Client: An arginine stands on a helix of the target, amid acidic and greasy side chains. The protein is an Acidianus RNA methyltransferase, or perhaps one domain of it.

The target reads: MESKGKQPRLIVTTYTGKDKKCIPEILNRLFISDPYAEAFEIKKNVILVYSTLSSIEAYGLLRSAPPSCAAKVFYIDLVVKIDELKTLFDSVTKILLNKKIDRFYVECINRGSNVDCREIEIGIGIAMKNFAVVDFSSYNIVFINIINDYAYVSVMNKGQEKFRSTPSDKI

My starting minibinder, 85 residues long, reads: MDRSKEDFKNAYKFFEALAKLVEELEKNEGMSKEEVKEKIEKFLEELEKLSDDELVKVKFKGDSVVVPAKDARIVVKFFLLLYSD

A model of the two together, with the target as the first chain:
């Protein structure tokens, strides 16, 4: 269940050198519904967005008029401090079970931490072994952005993290 | 299938092989939970002597699974975490 207060809602990545330009563009979209939204460059080319909007609402505002500077967007389902990997595995398991996801894969993205993404990907796969199949062609992707001491979990559909879509069919 | 996807499948097979071995030890050989835990901990100690890319072959009743030692250590550590609780 998503918190109602001002919380981290999105991770937005930018093209190289465009993060300063990107923050005003992101905030101008969010100000439509949350005039107190904030966005910070938490790592080079990685922007963390805070808002009272839900993660899906904030995501929708950006999708409807994508910032020119932005490469990817992840709506945040969960933030977990990384000091015990079991807590992360249990929390992701709960989300996947609540969403009734039976087929998925994990894409762990380490953005400068000492955390081993292989351990996270294998661990979540094992934690879910009795409930779901890990399938790398799956439409359901569990994105885990590791930034500093935190894991930012985004359960998304393939392609939702990209502002540019590859045409699937051209007639 | 690319090699990294096959490596993940082998890690999952390794976990299942370990779970079957533990079931055999408990049900058919009557080992206590403490005795099984000690056995698994000793196995992890041996795995920690290997370099990450060194291949580990694990056999259980004719089945064999090959994984890199790094993946084997990850699987065994996670198994111990679950088994201890």
């Amino acid at each position: 269940m998503e918190s109602k207060g001002k919380q981290p809602r999105l991770i937005v990545t930018t093209y190289t050198g465009k993060d300063k330009k990107c923050i005003p563009e992101i905030l101008n979209r969010l100000f439509i519904s949350d005039p107190y939204a904030e966005a910070f460059e938490i790592k080079k080319n990685v922007i963390l967005v805070y808002s009272t909007l839900s993660s899906i609402e904030a995501y929708g505002l950006l999708r409807s008029a994508p910032p020119s500077c932005a490469a990817k967007v992840f709506y945040i389902d969960l933030v977990v401090k990384i000091d015990e990997l079991k807590t992360l595995f249990d929390s992701v398991t709960k989300i996947l079970l609540n969403k009734k996801i039976d087929r998925f894969y994990v894409e762990c993205i380490n953005r400068g931490s000492n955390v081993d993404c292989r351990e996270i990907e294998i661990g979540i796969g094992i934690a879910m072994k009795n409930f779901a199949v890990v399938d790398f062609s799956s439409y359901n992707i569990v994105f885990i952005n590791i930034i500093n001491d935190y894991a930012y979990v985004s359960v998304m559909n393939k392609g939702q993290e990209k502002f540019r879509s590859t045409p699937s069919d051209k007639i | 299938m690319d090699r990294s996807k096959e490596d993940f499948k082998n890690a999952y097979k390794f976990f299942e092989a370990l779970a079957k071995l533990v079931e055999e030890l408990e049900k058919n050989e009557g080992m206590s939970k403490e005795e099984v835990k000690e056995k698994i901990e000793k196995f992890l100690e041996e795995l920690e002597k290997l370099s990450d890319d060194e291949l580990v072959k694990v056999k259980f009743k004719g089945d064999s699974v090959v994984v890199p030692a790094k993946d084997a250590r990850i699987v065994v550590k996670f198994f111990l975490l679950l088994y201890s609780d």

Consultant: That arginine is the target's R118, and the binder meets its surroundings with helices 1 and 3. Every structure and outcome here is computed, not measured.

Client: Take F8→N in the binder's helix 1. The ring lies against the target's R118, E121 and F136.

Consultant: The modelled interface holds level. N8 hydrogen-bonds to R118 and E121 and still meets F136, so polar bonds may offset the lost ring. The start remains the current lead.

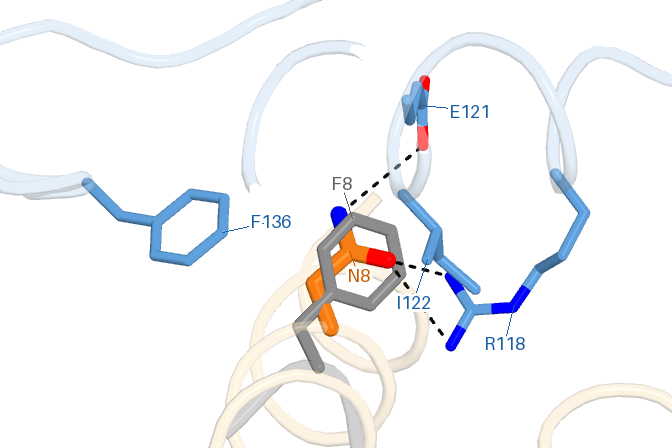
F8→N beside the target's R118, E121, I122 and F136, with the old side chain gray, the new orange and target residues blue. These views use one predicted model apiece and draw its polar contacts as dashes; a bond that most other predictions lack is treated as absent in the text.

Client: What about D71→E in helix 3? The aspartate forms a salt bridge with the target's R118 and touches I122.

Consultant: The modelled interface deteriorates, and the binder has no reliable placement. The charge is unchanged, so the extra length may be the problem.

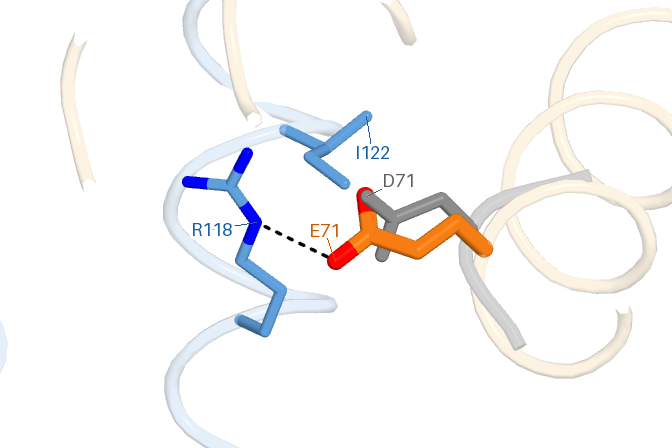
D71→E with the target's R118 and I122.

Client: Suppose I combine S4→T, F15→V, E16→Q and L81→M. Loop residue S4 grazes the target's R118. In helix 1, F15 meets I126 and K129, while E16 has no lasting partner. L81, in helix 3, touches K86.

Consultant: Little changes in the modelled interface, so the start stays. V15 keeps the ring's partners, M81 adds F89, and T4 and Q16 engage nothing consistently. The binder's K77 pairs with E119, and its L82 replaces F78 against I126. Gains and losses may cancel.

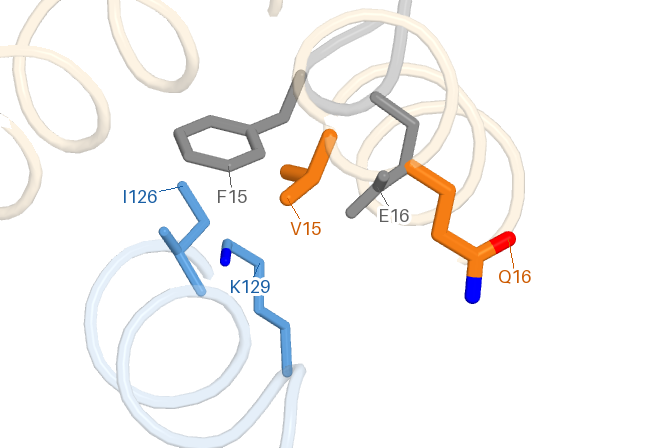
F15→V and E16→Q with the target's I126 and K129.

Client: And K5→E, where the helix 1 lysine rests on the target's F136?

Consultant: It leaves the modelled interface about even and is not kept. E5 still touches F136 but sits near the like-charged D135, while the binder's F8 gains V134. Any repulsion seems mild or compensated.

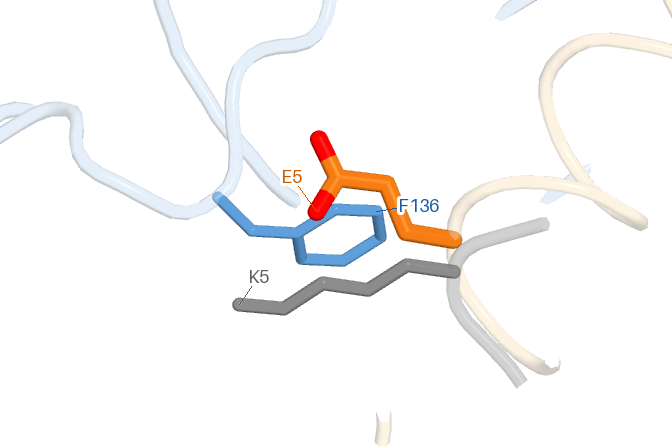
K5→E with the target's F136.

Client: Consider F8→M, F15→H, K70→R and I74→E. F8 and F15 have their starting contacts. In helix 3, K70 pairs with the target's D116, and I74 lies against R118, E119 and I122.

Consultant: The modelled interface deteriorates sharply, with no dependable binding arrangement. A carboxylate beside I122 and E119 is a plausible culprit, but no swap can be singled out.

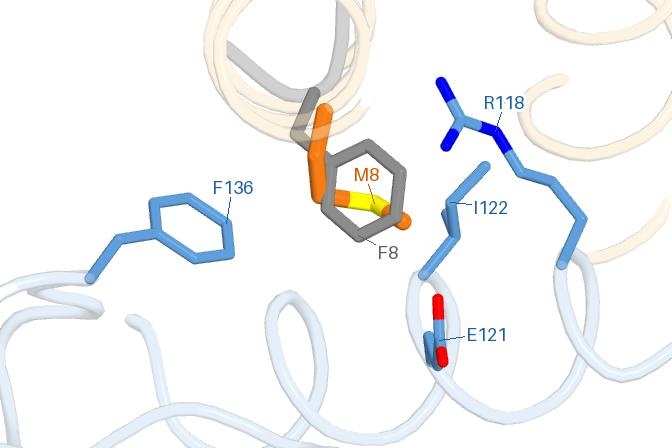
F8→M with the target's R118, E121, I122 and F136.

Client: How does Y12→L fare? This helix 1 tyrosine covers the target's G125, I126 and V134.

Consultant: The modelled interface improves greatly, making this design the current lead. L12 keeps G125 and I126, and the binder's F8 picks up V134. Glycine leaves the target's helix surface open, and a smaller, nonpolar side chain probably lets the helices settle closer.

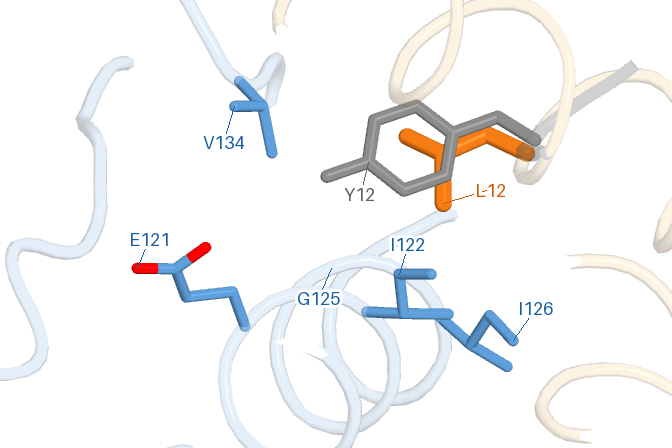
Y12→L with the target's E121, I122, G125, I126 and V134.

Client: On that background, what does D71→Y do to the position facing the target's R118 and I122?

Consultant: It makes the modelled interface deteriorate badly. Y71 touches both but forms no salt bridge. The binder's K70 also loses D116, and its I74 loses R118. Taken with the glutamate result, this suggests a need for a short acid.

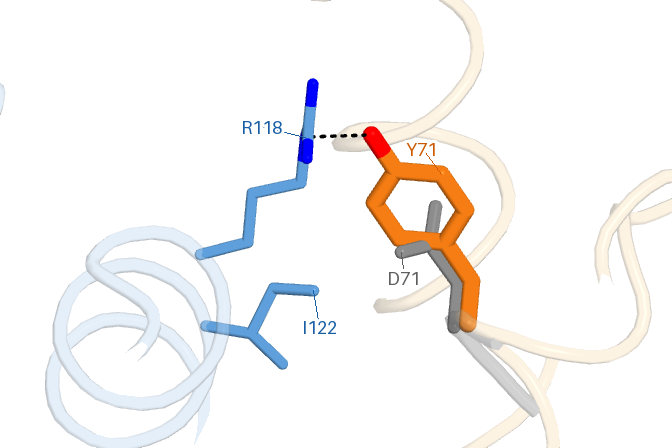
D71→Y with the target's R118 and I122.

Client: Then I74→V, trimming the side chain against the target's R118, E119 and I122?

Consultant: Here the modelled interface deteriorates steeply. V74 retains E119 and I122 but misses R118, and the binder's K70 parts from D116. Isoleucine's extra carbon likely supports the arginine's nonpolar stem.

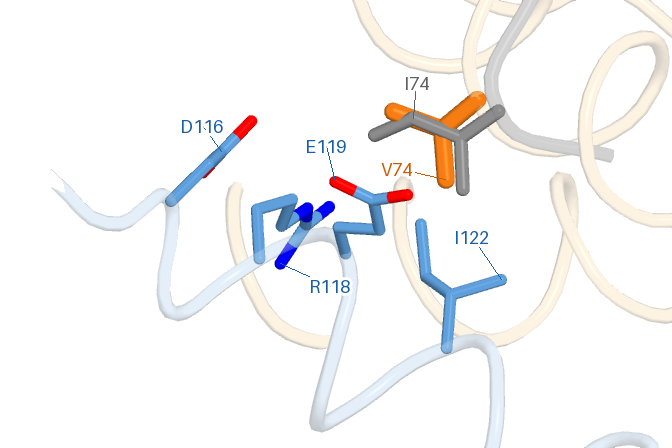
I74→V with the target's D116, R118, E119 and I122.

Client: What of L12→E, F15→Y, K70→G and V75→G together? L12 meets the target's G125 and I126, F15 meets I126 and K129, K70 pairs with D116, and V75, in helix 3, brushes I122 and I126.

Consultant: The modelled interface deteriorates severely, and the binder's position becomes uncertain. Charge on a greasy patch could be responsible, as could glycines loosening helix 3.

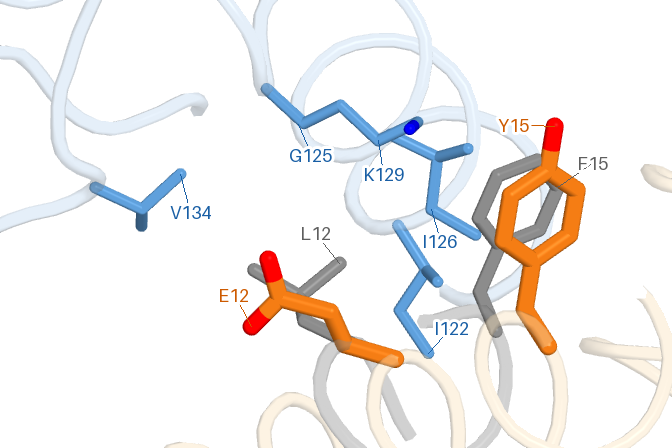
L12→E and F15→Y with the target's I122, G125, I126, K129 and V134.

Client: Take F78→L in helix 3, where the ring contacts the target's F89, G123 and I126.

Consultant: The modelled interface improves, and this becomes the current lead. L78 keeps those partners and adds E119 and I122, perhaps because it fits more easily than a rigid ring. The gain comes although the binder's F15 leaves K129, its D71 leaves I122, and its K70 loses the D116 bridge.

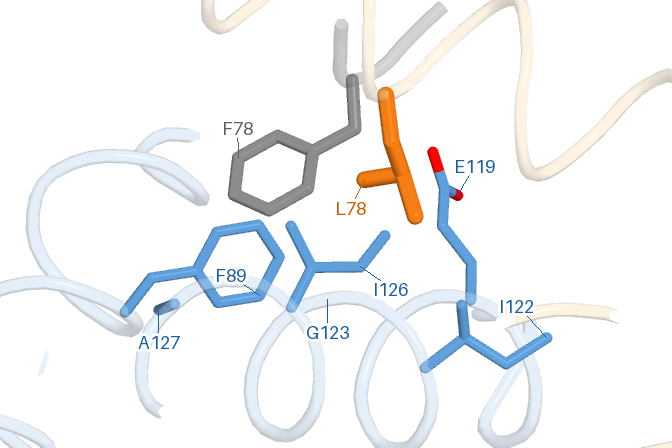
F78→L with the target's F89, E119, I122, G123, I126 and A127.

Client: K70 now only skims the target's D116. What happens with K70→R?

Consultant: The modelled interface is essentially unchanged, so lysine stays. R70 restores the bridge but also lies against the positive R118, which may cancel the benefit. The binder's E16 also reaches K129.

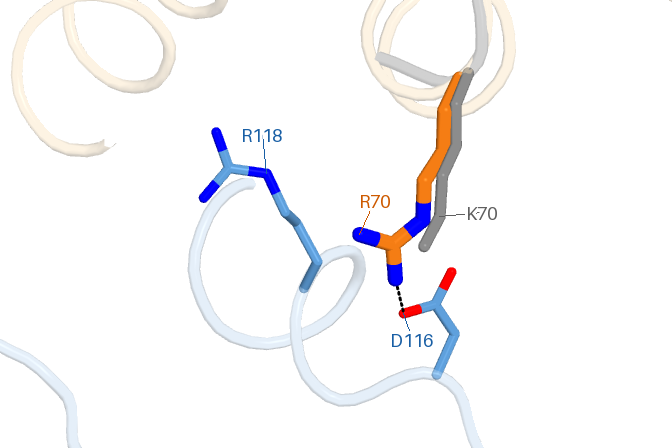
K70→R with the target's D116 and R118.

Client: And L78→T? The leucine touches the target's F89, E119, I122, G123 and I126.

Consultant: The modelled interface holds roughly steady, and leucine stays. T78 keeps only I126, but the binder's L81 settles against L85, K86 and F89, possibly compensating. Modest size may matter more at position 78 than extensive contact.

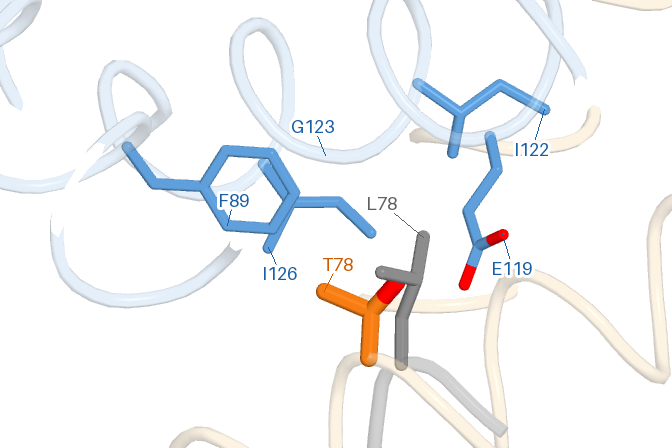
L78→T with the target's F89, E119, I122, G123 and I126.

Client: How about F15→L, with the ring currently resting on the target's I126?

Consultant: The modelled interface deteriorates heavily. L15 reaches I126 and K129, but the binder's A11 loses I122 and its L78 loses G123, suggesting a shift in seating. Valine was tolerated among other swaps in the starting design, so a ring is not always required.

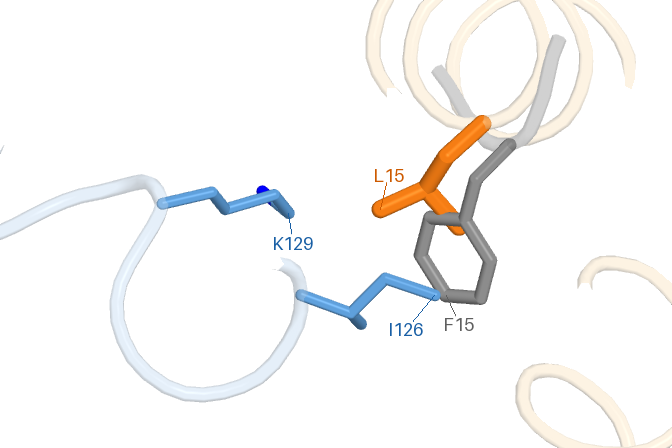
F15→L with the target's I126 and K129.

Client: What does F8→N do in the current lead, where the ring touches the target's E121, I122, V134 and F136?

Consultant: This time the modelled interface deteriorates strongly. N8 hydrogen-bonds to R118 and touches F136, but gives up E121, I122 and V134. With L12 and L78 in place, position 8 apparently carries more of the nonpolar contact, so a once neutral swap becomes costly.

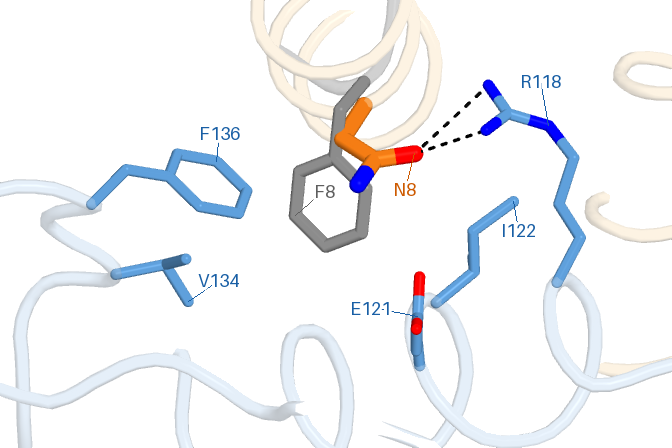
F8→N with the target's R118, E121, I122, V134 and F136.

Client: Consider R3→L, K5→N, F8→M and K77→R. Neither R3, in a loop, nor K77, in helix 3, holds the target consistently. K5 touches F136, and F8 has the contacts just described.

Consultant: Together they improve the modelled interface, and all are kept. L3 nestles against R118, E121, I122 and F136. N5 touches F136 and hydrogen-bonds to its backbone and to D135. M8 meets I122, G125 and V134, and R77 bridges to E119. Elsewhere in the binder, M1's backbone and D7 engage R118, F15 regains K129, and L12 leaves G125. Wider coverage probably helps, though no single swap can take the credit.

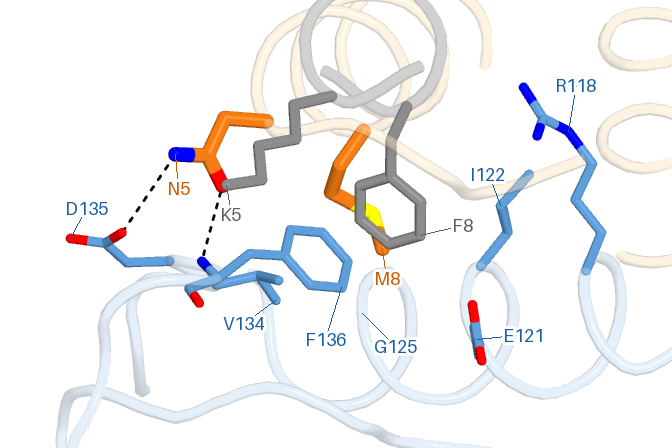
F8→M and K5→N with the target's R118, E121, I122, G125, V134, D135 and F136.

Client: Which design is best overall?

Consultant: That one, carrying R3→L, K5→N, F8→M, Y12→L, K77→R and F78→L. Its interface is confidently predicted and far improved over the start.

Its sequence is: MDLSNEDMKNALKFFEALAKLVEELEKNEGMSKEEVKEKIEKFLEELEKLSDDELVKVKFKGDSVVVPAKDARIVVRLFLLLYSD

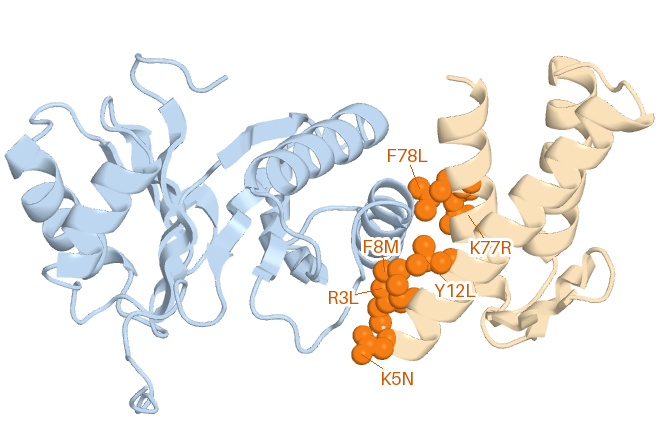
The whole final complex, with the target pale blue, the binder pale orange and side chains that differ from the start as orange spheres.

Client: So what does this target want?

Consultant: The predictions favor nonpolar cover over its I122, G125, I126 and V134, supplied by the binder's M8, L12 and F15, with leucine preferred to tyrosine at 12 and to phenylalanine at 78. The target's R118 is best served by a short acid at binder position 71 and isoleucine at 74. L3, N5 and R77 extend the contact, though their support comes only as a group, along with M8.

They disfavor a longer or aromatic residue at 71, valine at 74 and, once L12 and L78 are present, asparagine at 8 or leucine at 15. Restoring the salt bridge to the target's D116 with arginine brings no predicted gain.